The target was the acyl carrier protein AcpP.

Target sequence: MSDIAERVKKIVIDHLGVDAEKVSEGASFIDDLGADSLDTVELVMAFEEEFGVEIPDDAADSILTVGDAVKFIEKAQA

Starting antibody Fv, with the heavy chain (HC) and light chain (LC) each numbered sequentially: VH: EVQLQESGPSLVKPSQTLSLTCSVTGDSITSGLWNWIRKFPGNKLEYMGYIIYGGITGYNPSLESRISITRDTSKNQYYLQLNSVTTEDTATYFCARTGRHSSLAYWGQGTTLTVSS VL: QAVVTQESALTTSPGETVTLTCRSSTGAITDGHRVNWVQEKPDHLFTGLIGGGGNRVPGVPARFSGSLIGDKAALTITGAQTEDEAIYFCALWYNDLFVFGGGTKLTVL

Every structure and binding outcome here was predicted by computation, and none was measured.

The first variant changed HC isoleucine 52 to valine and LC phenylalanine 98 to asparagine. Ile52 had packed on target Val41, while Phe98 had grazed target Leu38. For this pair, predicted binding was far lower. No reliable pose emerged, so the cost of trimming these hydrophobic side chains could not be traced to particular contacts. The starting design remained the template for further mutations.

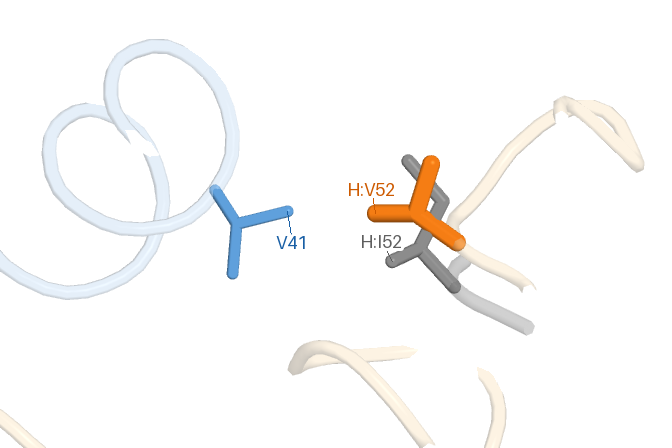
HC isoleucine 52 to valine beside target Val41, with the old side chain gray, the new one orange and target residues blue. The close-ups each come from a single predicted structure, whose polar contacts are dashed; only those that persist from model to model count as bonds in the text.

Variant 2 changed HC tyrosine 50 to leucine and HC arginine 100 to lysine. Tyr50 had hydrogen-bonded to target Ser37, and Arg100 had lain against target Met45 and formed a salt bridge with Glu49. Within the binder, these changes decreased predicted affinity. Leu50 packed on Ser37 but had no hydroxyl to offer, and Lys100 only brushed Met45. Lysine kept the charge yet lost the salt bridge, suggesting that arginine's reach mattered.

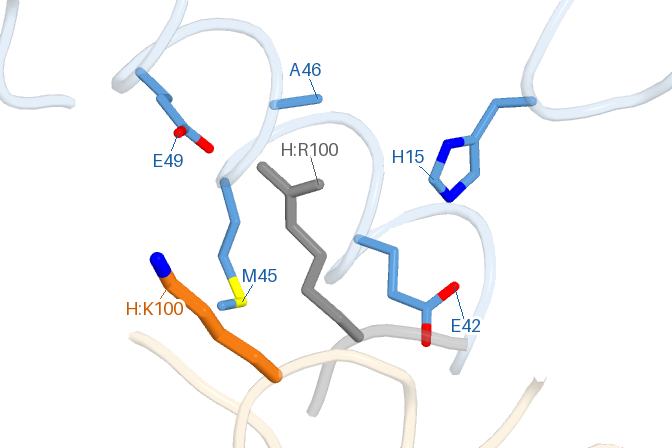
HC arginine 100 to lysine, with target Glu42, Met45 and Glu49.

Variant 3 changed HC tyrosine 53 to histidine and HC glycine 58 to tyrosine. Tyr53 had hydrogen-bonded to target Thr40 and packed on Val41 and Ala60, whereas Gly58 had no steady contact. The two together gave a better predicted binder, which became the template. His53 kept the packing without the hydrogen bond, and Tyr58 settled against target Ser37, plausibly adding surface that glycine could not supply.

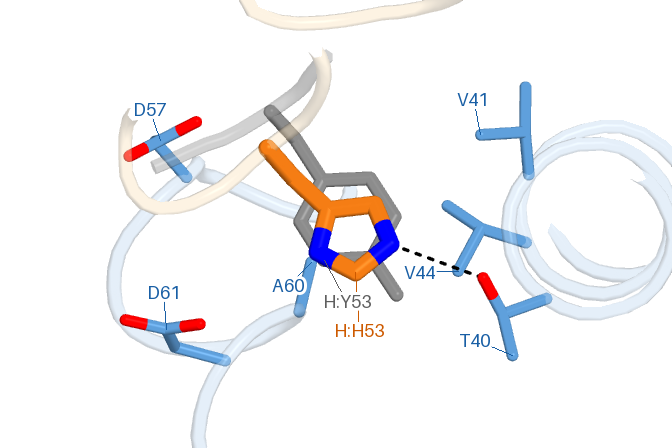
HC tyrosine 53 to histidine, with target Thr40, Val41 and Ala60.

Variant 4 changed HC isoleucine 52 to tyrosine, glycine 99 to methionine and arginine 100 to tyrosine. Ile52 had rested on target Val41, Gly99 had skimmed target Met45, and Arg100 had engaged Met45 and Glu49. For these mutations, modelled binding was far lower, and the template was kept. The pose was too uncertain to read, though added bulk and the lost charge were both possible causes.

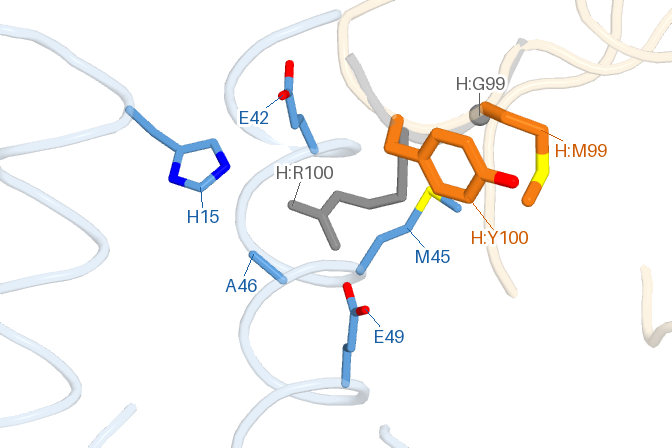
HC arginine 100 to tyrosine and glycine 99 to methionine, overlaid on the template's pose near target Met45 and Glu49.

Variant 5 changed LC aspartate 96 to serine and LC phenylalanine 98 to methionine. Asp96 had hydrogen-bonded to target Ser37 despite lying near the like-charged Asp36, and Phe98 had lightly touched target Leu38. The changes decreased computed affinity. Ser96 scarcely reached Ser37, Met98 made no steady contact, and several HC contacts also disappeared. Any relief from charge repulsion was apparently outweighed by these losses.

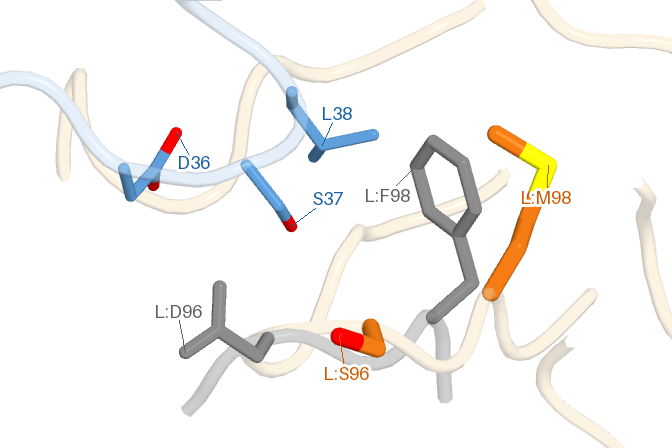
LC aspartate 96 to serine and phenylalanine 98 to methionine, with target Asp36, Ser37 and Leu38.

Variant 6 changed only HC glycine 99, which had grazed target Met45, to lysine. The result was a worse predicted binder. Lys99 brushed target Glu42 without forming a salt bridge, and HC Arg100 lost its packing on Met45. A side chain here probably disturbed the loop that positioned the arginine.

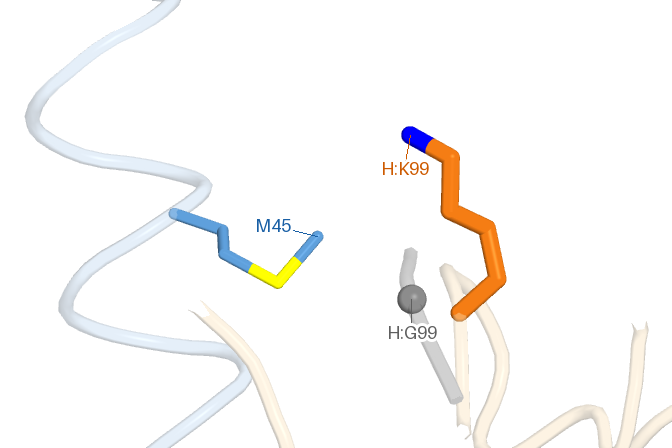
HC glycine 99 to lysine beside target Met45.

Variant 7 changed HC histidine 53 to tyrosine, LC valine 57 to alanine and LC tyrosine 94 to histidine. His53 had packed on target Val41 and Ala60, and neither LC residue had a steady contact. For this set, predicted binding was about the same, and the template stayed. Tyr53 regained the hydrogen bond to target Thr40, while the LC positions remained out of contact. Either ring seemed acceptable at HC 53, hinting that Tyr58 had supplied the earlier gain.

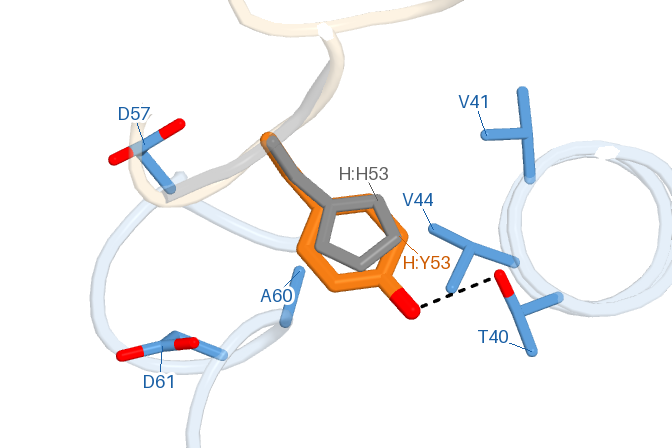
HC histidine 53 to tyrosine, with target Thr40, Val41 and Ala60.

Variant 8 changed HC leucine 33 to valine and HC serine 102 to asparagine. Leu33 had packed on target Leu38 and Val41, and Ser102 had touched Leu38 and hydrogen-bonded to Glu42. Within the binder, the changes decreased expected affinity. Both new residues kept their packing partners, but the bond to Glu42 was gone. That loss, or a looser fit from the shorter valine, may have been responsible.

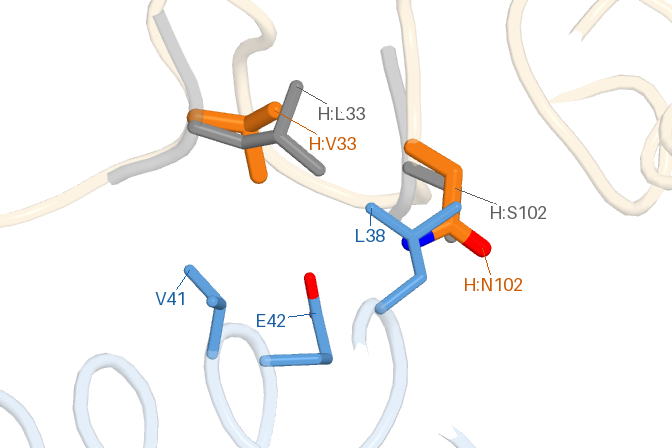
HC leucine 33 to valine and serine 102 to asparagine, with target Leu38, Val41 and Glu42.

Variant 9 changed LC histidine 33, which had no steady contact, to arginine. This gave a better predicted binder and the new template. Arg33 hydrogen-bonded to the backbone of target His15 and Leu16 and packed on Leu16, although LC Arg34 lost its packing on Leu38. The long side chain probably helped by reaching the exposed carbonyls at the end of a target helix.

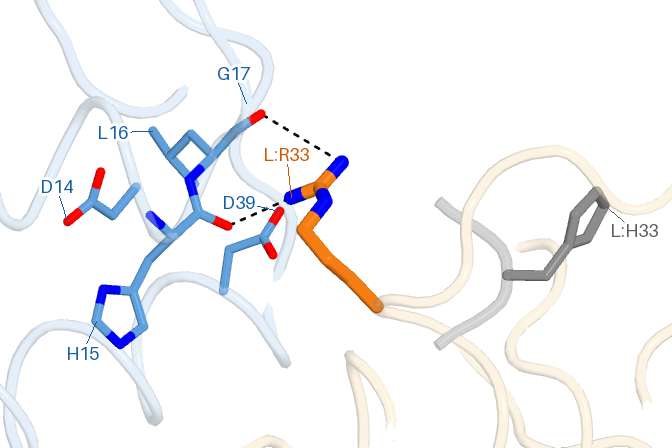
LC histidine 33 to arginine near target His15 and Leu16, with the old binder overlaid on the new pose.

Variant 10 changed HC tyrosine 50 to tryptophan and HC isoleucine 52 to histidine. These residues had respectively hydrogen-bonded to target Ser37 and packed on target Val41. For the pair, predicted binding was far lower. The new rings touched the same partners, but the hydrogen bond vanished, as did HC packing on target Leu38, Asp57 and Ala60 from Leu33, Thr30 and His53. The bulkier rings may have unseated their neighbors.

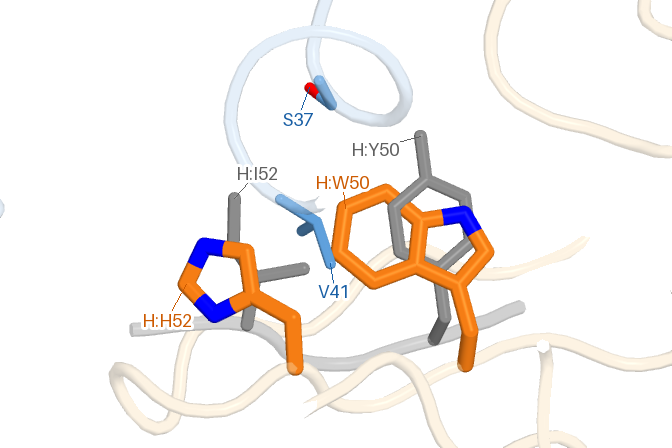
HC isoleucine 52 to histidine and tyrosine 50 to tryptophan, with target Ser37 and Val41.

Variant 11 changed HC threonine 30 to arginine, tyrosine 58 to leucine and arginine 100 to asparagine. Thr30 had packed on target Asp57, and Tyr58 on target Ser37. In this template, Arg100 had formed salt bridges with target Glu42 and Glu49, hydrogen-bonded to His15 and lain across Met45 and Ala46. The changes sharply decreased modelled affinity. Arg30 paired with target Glu48, but Leu58 fell out of contact and Asn100 made only glancing ones. The new salt bridge seemingly could not compensate.

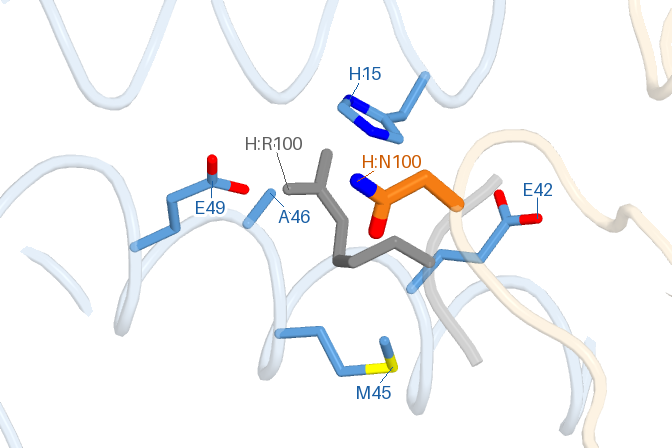
HC arginine 100 to asparagine, with target His15, Glu42, Met45 and Glu49.

Variant 12 changed HC glycine 99 to isoleucine, LC arginine 33 to asparagine and LC arginine 34 to lysine. Gly99 had skimmed target Glu42 and Met45, Arg33 had held the backbone of target His15 and Leu16, and Arg34 had formed salt bridges with target Asp36 and Asp39. The combination made a worse predicted binder. Ile99 added no firm contact, Asn33 lost touch, and Lys34 packed on Leu38 and kept Asp39 but released Asp36. Arginine's broad guanidinium group probably suited both LC sites better.

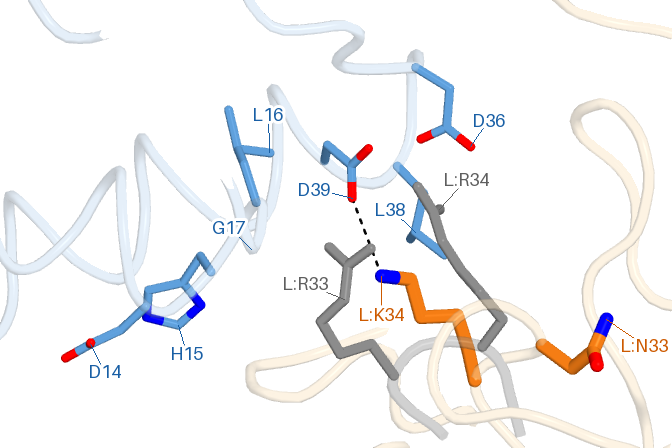
LC arginine 34 to lysine and arginine 33 to asparagine, with target His15, Leu16, Asp36 and Asp39.

Variant 13 changed only HC arginine 100 to valine. The arginine had spanned target His15, Glu42, Met45, Ala46 and Glu49. For this mutation, computed binding was far lower. Val100 just brushed Met45, and HC Ser102 bonded to Glu42 in place of the HC His101 backbone. This isolated Arg100 as a key residue, probably because it combined a long packing surface with a charge that reached the glutamates.

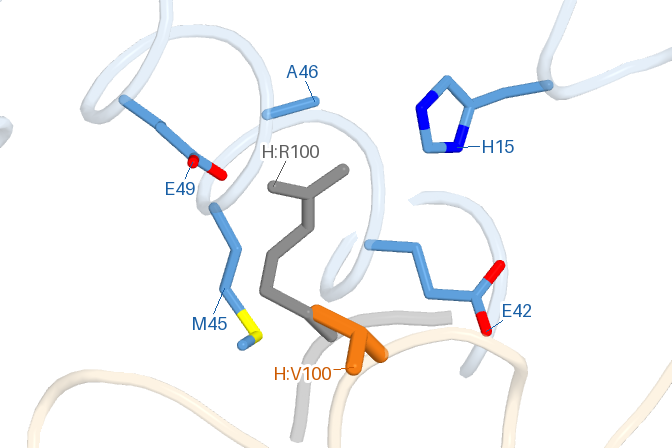
HC arginine 100 to valine, with target Glu42, Met45 and Glu49.

Variant 14 changed HC serine 31 to asparagine and HC histidine 101 to lysine. Ser31 had grazed target Met45 and Glu48, and the His101 backbone had hydrogen-bonded to target Glu42. The changes left predicted affinity essentially unaltered and were not carried forward. Asn31 gained a hydrogen bond to Glu48, to no evident benefit. Lys101 kept the backbone bond, which needed no particular side chain.

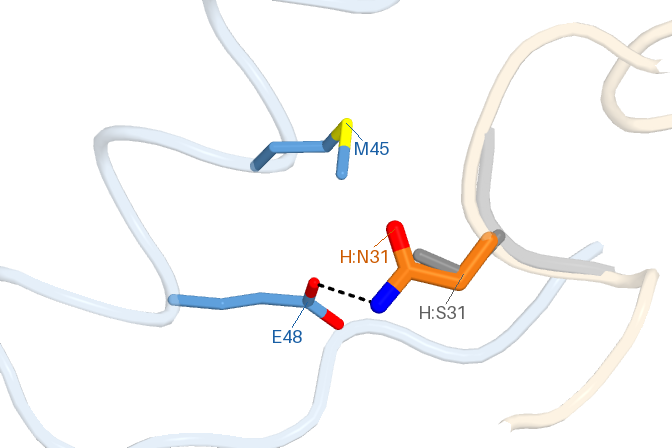
HC serine 31 to asparagine, with target Met45 and Glu48.

Variant 15 changed HC glycine 32 to phenylalanine and HC threonine 98 to phenylalanine. Gly32 had lightly touched target Val41 and Met45, and Thr98 had done the same with Leu38 and Met45. The result was a far worse predicted binder. Phe32 packed widely, from target Val41 and Val44 to Ile55 and Ala60, and Phe98 met Leu38, which HC Leu33 no longer touched. The contacts did not readily explain so large a drop, though crowding was possible.

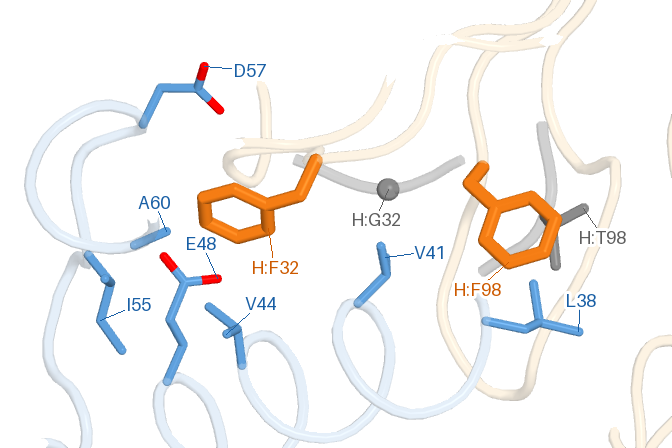
HC glycine 32 and threonine 98 to phenylalanine, with target Leu38, Val41, Val44 and Ile55.

Variant 16 changed HC leucine 33 to methionine, HC isoleucine 56 to arginine and LC valine 57 to alanine. Leu33 had packed on target Leu38 and Val41, Ile56 had brushed target Asp61, and Val57 had no steady contact. For these mutations, predicted binding was higher, and the variant became the template. Met33 kept the same partners, Arg56 formed a salt bridge with Asp61, HC His53 gained packing on Val41 and Asp61, and Ala57 stayed out of contact. The salt bridge was a plausible cause, but no variant isolated it.

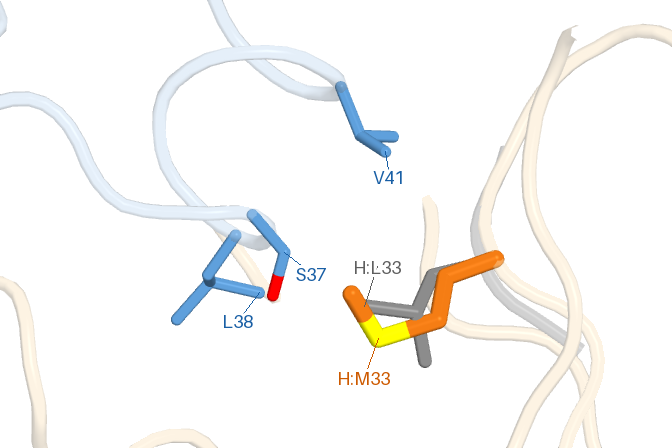
HC leucine 33 to methionine, with target Ser37, Leu38 and Val41.

This was the best design overall, predicted to bind far better than the start and with a confidently modelled interface. It carried HC Met33, His53, Arg56 and Tyr58, and LC Arg33 and Ala57.

Final sequence: VH: EVQLQESGPSLVKPSQTLSLTCSVTGDSITSGMWNWIRKFPGNKLEYMGYIIHGGRTYYNPSLESRISITRDTSKNQYYLQLNSVTTEDTATYFCARTGRHSSLAYWGQGTTLTVSS VL: QAVVTQESALTTSPGETVTLTCRSSTGAITDGRRVNWVQEKPDHLFTGLIGGGGNRAPGVPARFSGSLIGDKAALTITGAQTEDEAIYFCALWYNDLFVFGGGTKLTVL

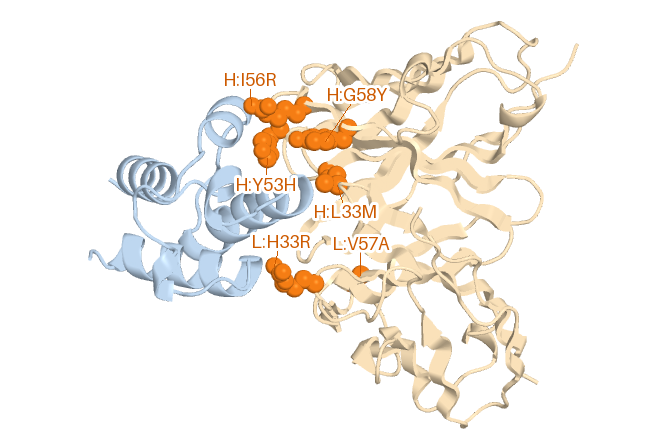
The final complex, with the target pale blue, the binder pale orange and side chains that differ from the start as orange spheres.

The predictions favored a snug hydrophobic center surrounded by arginines. Target Leu38 and Val41 were covered by methionine at HC 33, isoleucine at HC 52, histidine or tyrosine at HC 53, and LC Trp93. Target Ser37 took hydrogen bonds from HC Tyr50 and LC Asp96, with HC Tyr58 packed alongside. Around this center, HC Arg100 met target Glu42 and Glu49, LC Arg34 met Asp36 and Asp39, HC Arg56 met Asp61, HC Arg71 met Asp57, and LC Arg33 reached the backbone of His15 and Leu16.

The predictions argued most directly against replacing HC Arg100 and against adding a side chain at HC Gly99. Variants with combined mutations also cautioned against lysine at LC 34, changes at HC 50 and 52, and large rings at HC 32 and 98. Added positive charge was favored only where it reached a partner without displacing established contacts.